An aspartate, set beside an isoleucine in a short loop between two helices, marked this site on a halobacterial output domain-containing protein from Halorubrum. The surrounding surface was largely acidic and extended to an exposed strand edge. All structures and outcomes here were computed, with no assay behind any of them.

The target sequence: MIDEPNRTGNDDGSGTAGVVHSRYDWSETTPVEAVIEVVAVAVDREPTTLDSLSESIDTDALNEVFRSNDSGTVHEGTSVSFVFADRHVSVHASGDVFVSPVPSDE

The starting design, a 72-residue minibinder: PPKKAEVKDENGNNLIGVFYKDDDGNLAVIFYDEDDDDDKPVSVLFKKDGKLTDYEGEDAEAAAAEVEAELA

Predicted complex (target, then binder):
Amino acid sequence: MIDEPNRTGNDDGSGTAGVVHSRYDWSETTPVEAVIEVVAVAVDREPTTLDSLSESIDTDALNEVFRSNDSGTVHEGTSVSFVFADRHVSVHASGDVFVSPVPSDE
Amino acid sequence: PPKKAEVKDENGNNLIGVFYKDDDGNLAVIFYDEDDDDDKPVSVLFKKDGKLTDYEGEDAEAAAAEVEAELA
């Protein structure tokens, strides 16, 4: 029983292609910087040509969510997801950032 | 108009985070249970005067009311 999608996006190109993933160290890079960088790769554009991230999510608050100390609500395993630049963005406390196409319908 | 994001907490619960800020650098995130119909917050992350505080349980309701009054 061989599943056809061997390298993902090889045939279809729409449903599984375009997922971009990078991993960051939040002590060295802010989540906001990481999101801009990964999205720019995902949409194949210069970062400066993207819409402002602040129009999609509060950038200071996004950074603070992952900068909380031990007394914060956010700990390991937490992730925050939103839409930016017509992409679904997922930011994880682990340092992982995933950018994928927005599921427009079925 | 506050921004919203989906949040998955450390226990795998699905939450909605509603994000607030003002012009003075104060900010907050009010976390609501995605599957709950009522407007009771689960917790509030509130940075005021440079201090970040986390409010849970009964304290979250009072904190959310303060956020709505001060930052909304």
């Amino acid at each position: 029983m061989i599943d056809e999608p061997n390298r993902t996006g090889n045939d279809d190109g729409s449903g599984t292609a375009g997922v971009v993933h990078s991993r960051y160290d939040w002590s060295e890079t802010t989540p906001v910087e990481a999101v801009i960088e990964v999205v720019a790769v995902a949409v194949d554009r210069e970062p400066t040509t993207l819409d402002s991230l602040s129009e999609s999510i509060d950038t200071d608050a996004l950074n603070e969510v992952f900068r909380s100390n031990d007394s914060g609500t956010v700990h390991e395993g937490t992730s925050v997801s939103f839409v930016f630049a017509d992409r679904h963005v997922s930011v994880h406390a682990s340092g992982d950032v995933f950018v994928s196409p927005v599921p427009s319908d079925e | 108009p506050p921004k919203k994001a989906e949040v998955k907490d450390e226990n795998g619960n699905n939450l909605i985070g509603v994000f607030y800020k003002d012009d003075d650098g104060n900010l907050a995130v009010i976390f609501y249970d995605e599957d709950d119909d009522d407007d009771k917050p689960v917790s509030v992350l509130f940075k005021k005067d440079g201090k970040l505080t986390d409010y849970e349980g009964e304290d979250a309701e009072a904190a959310a009311a303060e956020v709505e009054a001060e930052l909304a």

That aspartate was the target's D58, and the binder's F19 and K21 both lay against it. The binder's first strand paired with the target's strand at S79 and S81, while its third and fourth strands met the helix carrying the target's E64 and V65.

With K3→Q + F19→L, the first trial likely ranked far below the starting design as a binder. The binder's K3 had rested on the target's E55, S56 and I57, and F19 on I57, D58 and A61. The variant could not be placed reliably, and either swap might have been responsible.

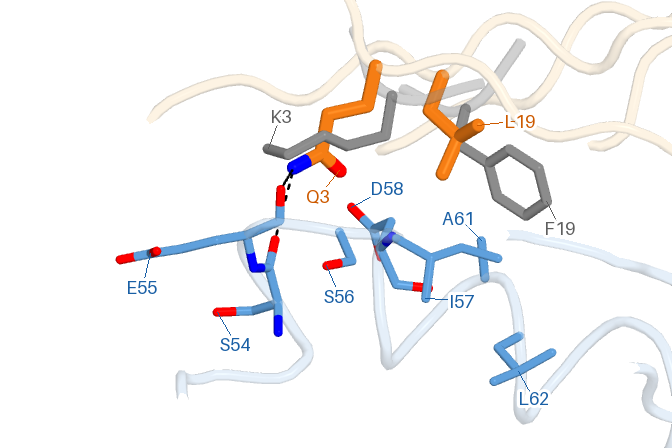
K3→Q + F19→L near the target's E55, I57, D58 and A61, with old side chains gray, new ones orange and target residues blue. Throughout, dashed lines are the polar contacts of just the one model drawn; the text follows the consensus of the predictions, so the two can differ.

When E10→D was made, predicted recognition of the target continued essentially unaltered. This binder loop residue touched the target's H75 at either length, and the starting design stayed.

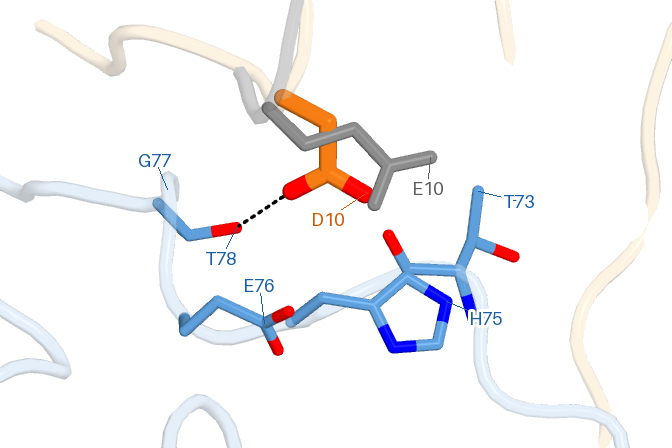
E10→D beside the target's H75, E76 and G77.

K3→G + E6→L gave a much worse predicted binder, with no dependable placement. Glycine removed the side chain that had covered the target's E55 to I57, and may also have loosened the first strand, where the binder's E6 had paired with the target's S81. The two effects could not be separated.

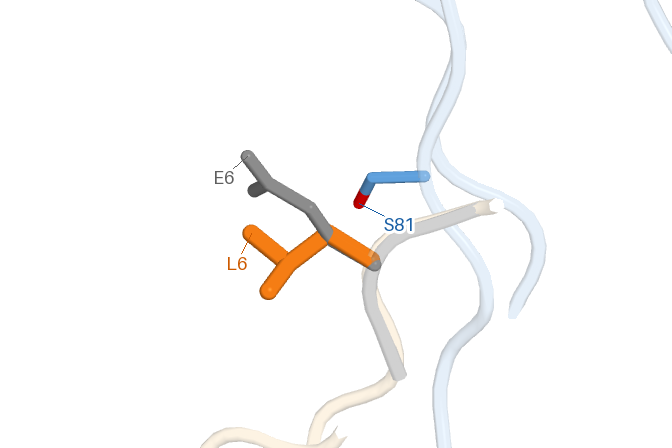
E6→L opposite the target's S81.

With K21→E, the binder likely ranked above the starting design, and it became the best design so far. Like the lysine, this second-strand glutamate lay against the target's D58, but it also hydrogen-bonded to the backbone of D60 and A61. Amides at the start of a helix readily take an acceptor, which plausibly outweighed repulsion from D58 and D60. The target's D58 also gained a salt bridge to the binder's K3 and a hydrogen bond to the backbone of the binder's Y20.

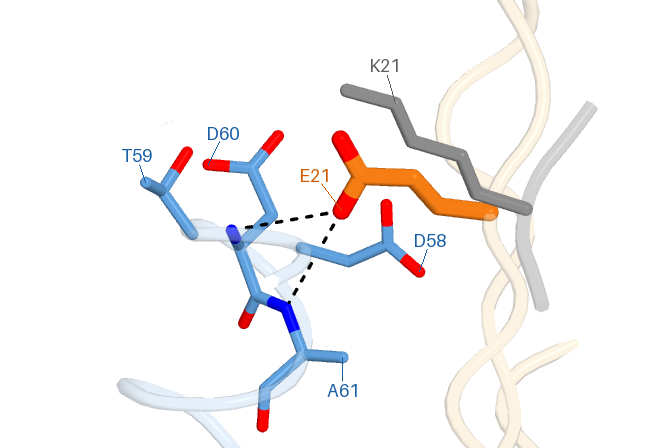
K21→E beside the target's D58, T59, D60 and A61.

Modelled recognition deteriorated with L27→M + L45→F. On the binder's third strand, methionine kept the target's A61 and E64 but let go of D60. On the fourth, phenylalanine kept the target's V65 and reached S71 too. The added reach brought no net benefit, and both leucines stayed.

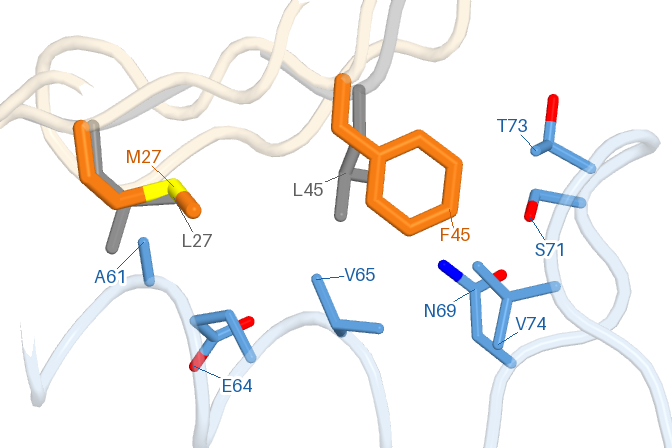
L27→M + L45→F near the target's A61, E64, V65 and S71.

E21→P + L27→E made a far worse binder in the prediction. Proline only grazed the target's D58 and lost the bonds to the helix backbone. The binder's E27 traded leucine's packing on the target's A61 and E64 for a negative charge close to D58, D60 and E64. Either could have hurt, and the bonds from the binder's K3 and Y20 to D58 also went.

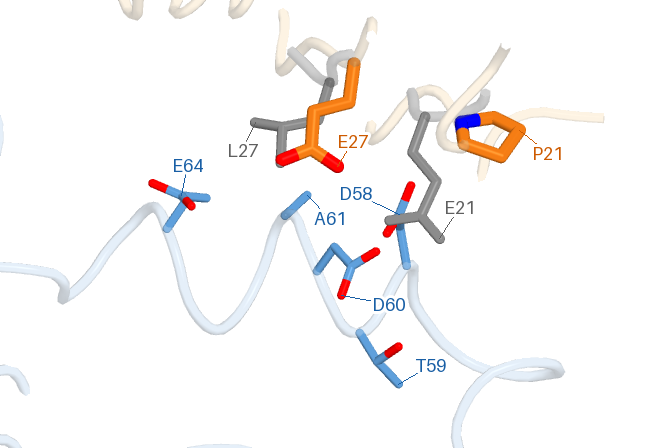
E21→P + L27→E among the target's D58, D60, A61 and E64.

With K8→L, the binder likely ranked alongside the best design so far, and the swap was not kept. This first-strand position bonded to the target's S79 through its main chain, which leucine did as readily as lysine.

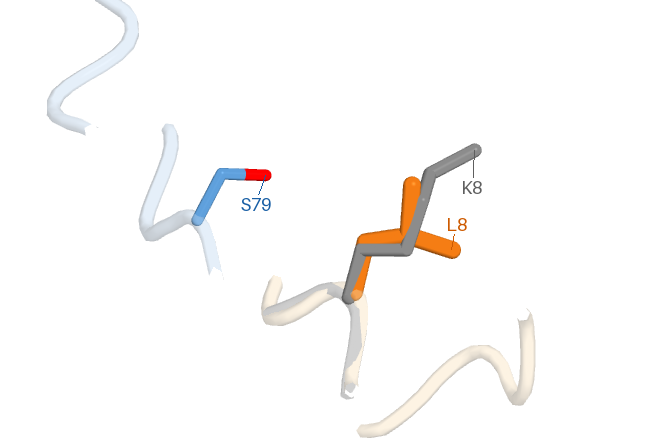
K8→L opposite the target's S79.

After K8→R + V44→Q, computed recognition fell sharply. The binder's R8 still paired with the target's S79, and position 44, on the binder's fourth strand, made no lasting contact before or after. Yet the binder's K3 and Y20 lost their bonds to the target's D58, and its L27 left the target's A61. Contacts at the swapped positions did not explain this.

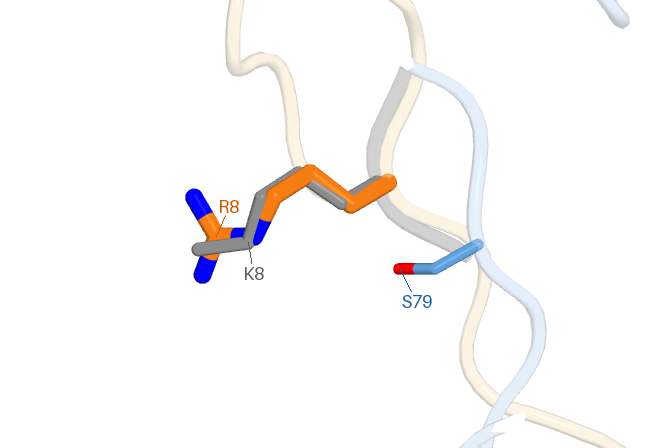
K8→R opposite the target's S79.

K8→E + F19→A yielded a much poorer predicted binder that had no trustworthy position on the target. Alanine removed the second-strand ring that had covered the target's I57, D58 and A61. That seemed the likelier cause, since position 8 had tolerated leucine, but the pair did not isolate it.

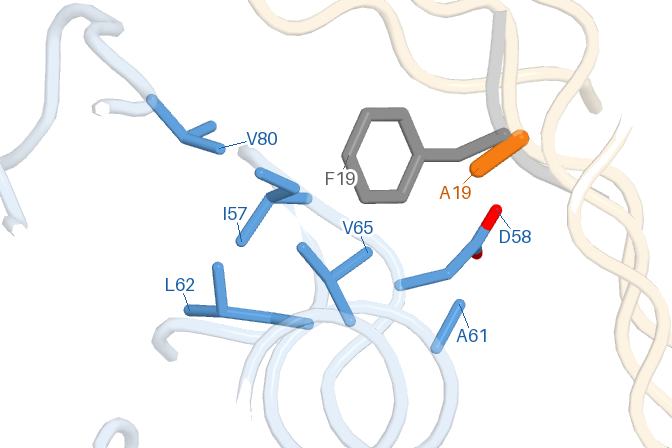
F19→A, laid onto the earlier design's pose, near the target's I57, D58 and A61.

With E21→K + S43→A, the binder likely ranked below the best design so far. The restored lysine formed a salt bridge with the target's D60 but gave up the bonds to the helix backbone, and the binder's K3 and Y20 lost their bonds to D58. On the binder's fourth strand, A43 settled against the target's T73, which serine had only brushed. Together with the earlier K21→E result, this suggested that capping the helix was worth more than an opposite charge.

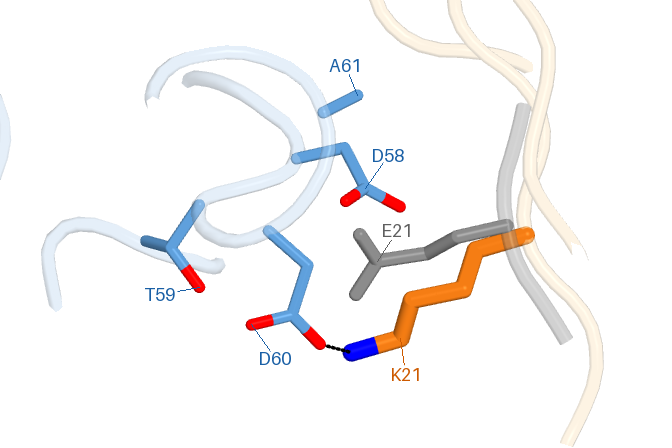
E21→K beside the target's D58, D60 and A61.

When E21→Q was made, expected recognition stayed about the same. Glutamine kept the hydrogen bonds to the backbone of the target's D60 and A61 and shed the charge repulsion, though the binder's Y20 lost its bond to D58. An acceptor oxygen, charged or not, appeared to be what counted. The glutamate was retained.

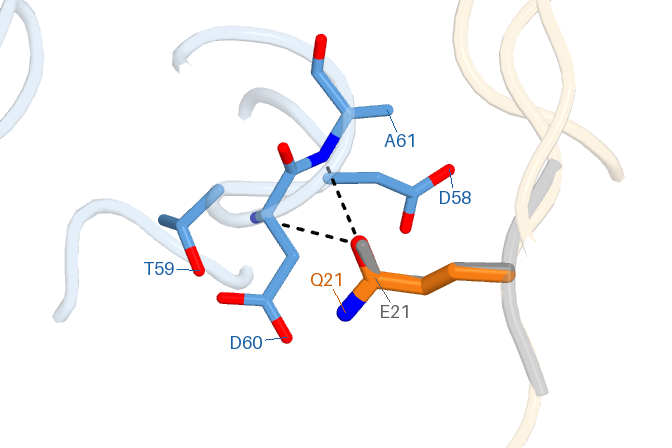
E21→Q beside the target's D58, D60 and A61.

K8→E + F19→Y produced a far worse modelled binder. The binder's E8 kept the pairing with the target's S79, while tyrosine held the target's D58 and A61 but lost I57. The bonds from the binder's K3 and Y20 to D58 disappeared too. A hydroxyl may have sat poorly in this partly nonpolar spot, although the tyrosine was not tested alone.

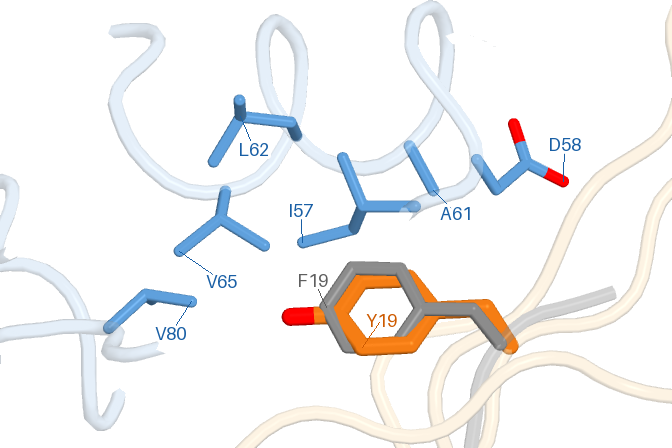
F19→Y among the target's I57, D58, A61, L62, V65 and V80.

With E6→D + L45→W, the binder likely ranked far below the best design so far. Aspartate preserved the main-chain bond to the target's S81 and added packing there, and tryptophan reached beyond the target's V65 to V74 and T78. Meanwhile the binder's K3 and Y20 lost their bonds to D58, and its F31 left the target's T73. The bulky indole may have shifted the sheet, though the aspartate could also have contributed.

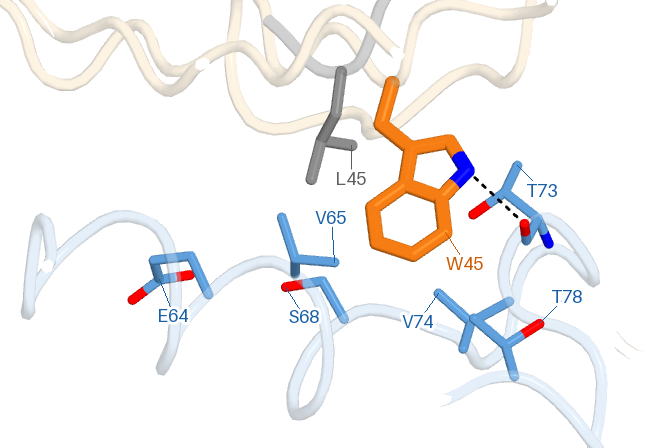
L45→W near the target's V65, V74 and T78.

Predicted recognition improved with E10→R + L52→P, and both swaps were carried forward. In the binder's loop, arginine lay against the target's G77, whereas glutamate had touched H75. On the fifth strand, leucine had skimmed the target's E64 and S68, and proline skimmed only E64. The binder's F31 lost its contact with the target's T73. A positive charge may have suited the acidic target, but the contacts offered no clear explanation.

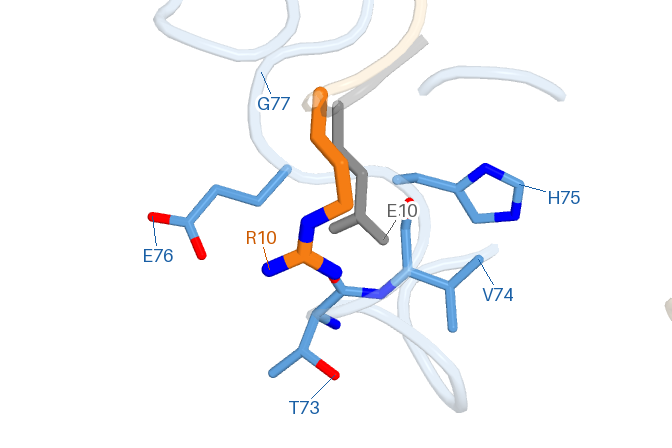
E10→R beside the target's H75, E76 and G77.

E6→G + K8→E gave a better computed binder, which became the best design so far. Both positions kept their main-chain bonds, to the target's S81 and S79 respectively. The new contact lay elsewhere, a salt bridge between the binder's D54 and the target's R67. A small adjustment of the whole binder could have allowed it, but neither swap could be credited alone.

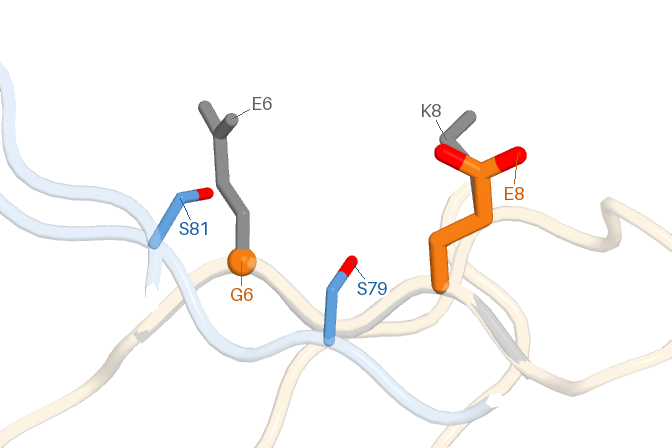
E6→G + K8→E opposite the target's S81 and S79.

With K3→L + V7→Y, the binder likely ranked far below the best design so far, and no convincing complex emerged. Leucine could not reproduce the lysine's salt bridge to the target's D58 or its hydrogen bond to the backbone of S54. Tyrosine added first-strand bulk where valine had lightly touched the target's T78 to V80, so crowding was also possible.

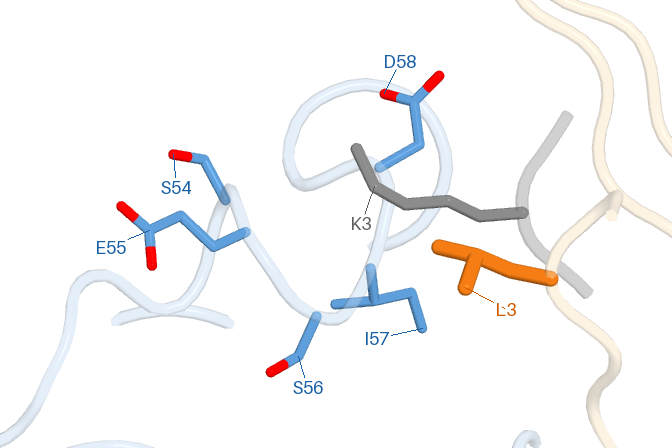
K3→L beside the target's S54 through D58.

When R10→Q was made, modelled recognition deteriorated. Glutamine lay on the target's H75 instead of G77, and the binder's D54 lost a hydrogen bond it had by then formed with H75. This single swap showed that the predictions preferred arginine, perhaps for its charge or because it left H75 available, and R10 stayed.

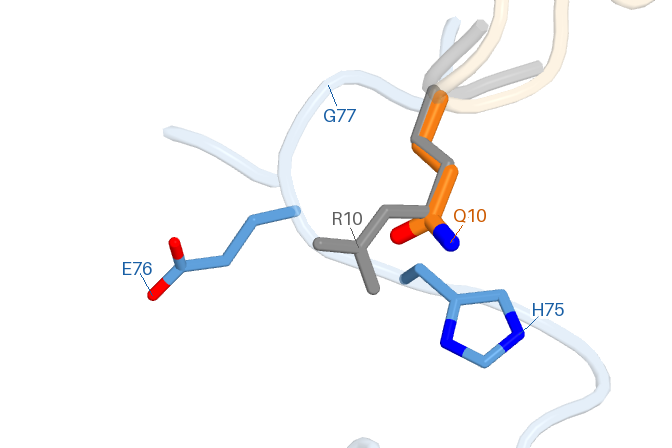
R10→Q beside the target's H75, E76 and G77.

D54→N made a worse predicted binder. The fifth-strand aspartate had held the target's R67 by a salt bridge and H75 by a hydrogen bond, whereas asparagine merely rested on G72. The binder's P52 also lost the packing it had acquired on R67. With the two side chains so alike in size, the missing charge was the probable cause.

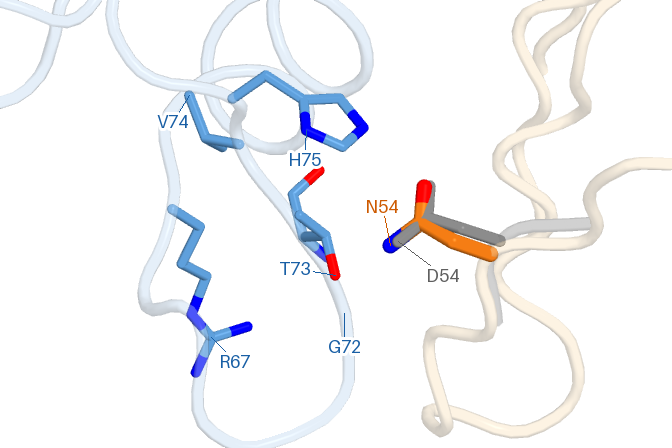
D54→N near the target's R67, G72 and H75.

With K47→N + P52→L, the binder likely ranked far below the best design so far, and its placement became uncertain. The binder's K47, on the fourth strand, had formed a salt bridge with the target's E64, and P52 had leaned on the target's R67. Earlier designs had managed with leucine at 52, so suspicion fell more on losing the lysine, without proof.

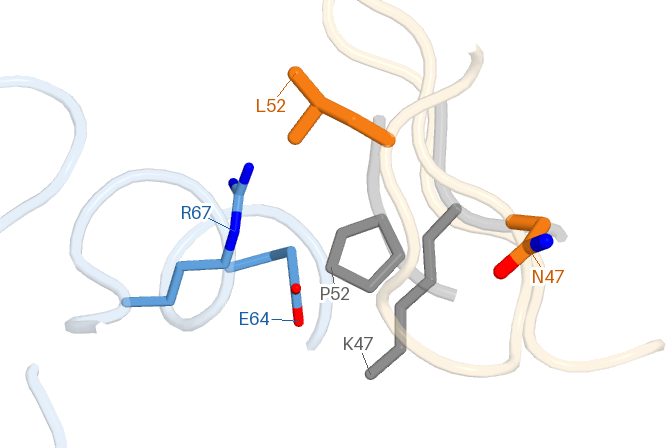
K47→N + P52→L, laid onto the earlier design's pose, near the target's E64 and R67.

The best design overall carried E6→G + K8→E + E10→R + K21→E + L52→P and was predicted to bind far better than the start, with a confidently modelled interface.

Its sequence: PPKKAGVEDRNGNNLIGVFYEDDDGNLAVIFYDEDDDDDKPVSVLFKKDGKPTDYEGEDAEAAAAEVEAELA

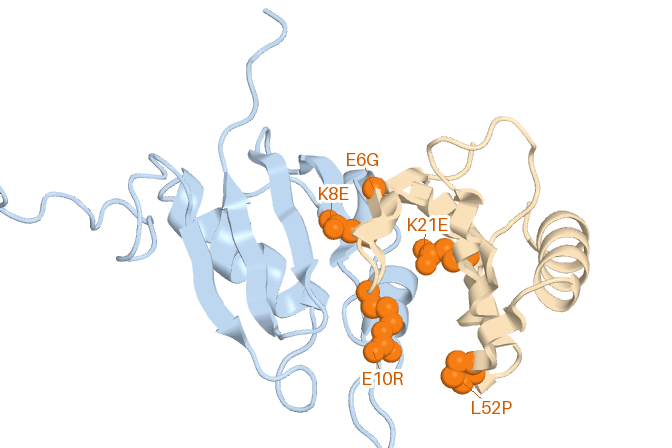
The final complex, with the target pale blue, the binder pale orange and side chains that differ from the start as orange spheres.

The predictions favored a binder that enclosed the target's I57 and D58 with lysine at 3, phenylalanine at 19 and glutamate or glutamine at 21. Support for the first two came only from paired swaps, and the helix-capping bonds of E21 were no longer evident in the final model. Along the target's helix, the favored design kept leucines at 27 and 45 and a lysine at 47 facing the target's E64. Aspartate was preferred at 54, between the target's R67 and H75, and arginine at 10. Binder positions 6 and 8 paired through the backbone, with glycine and glutamate the best combination tried.

The predictions disfavored lysine at 21, glutamine at 10 and asparagine at 54. On the weaker evidence of paired swaps, they also argued against proline at 21, an acid at 27, aromatic bulk at 7 or 45, and replacing the binder's K3, F19 or K47.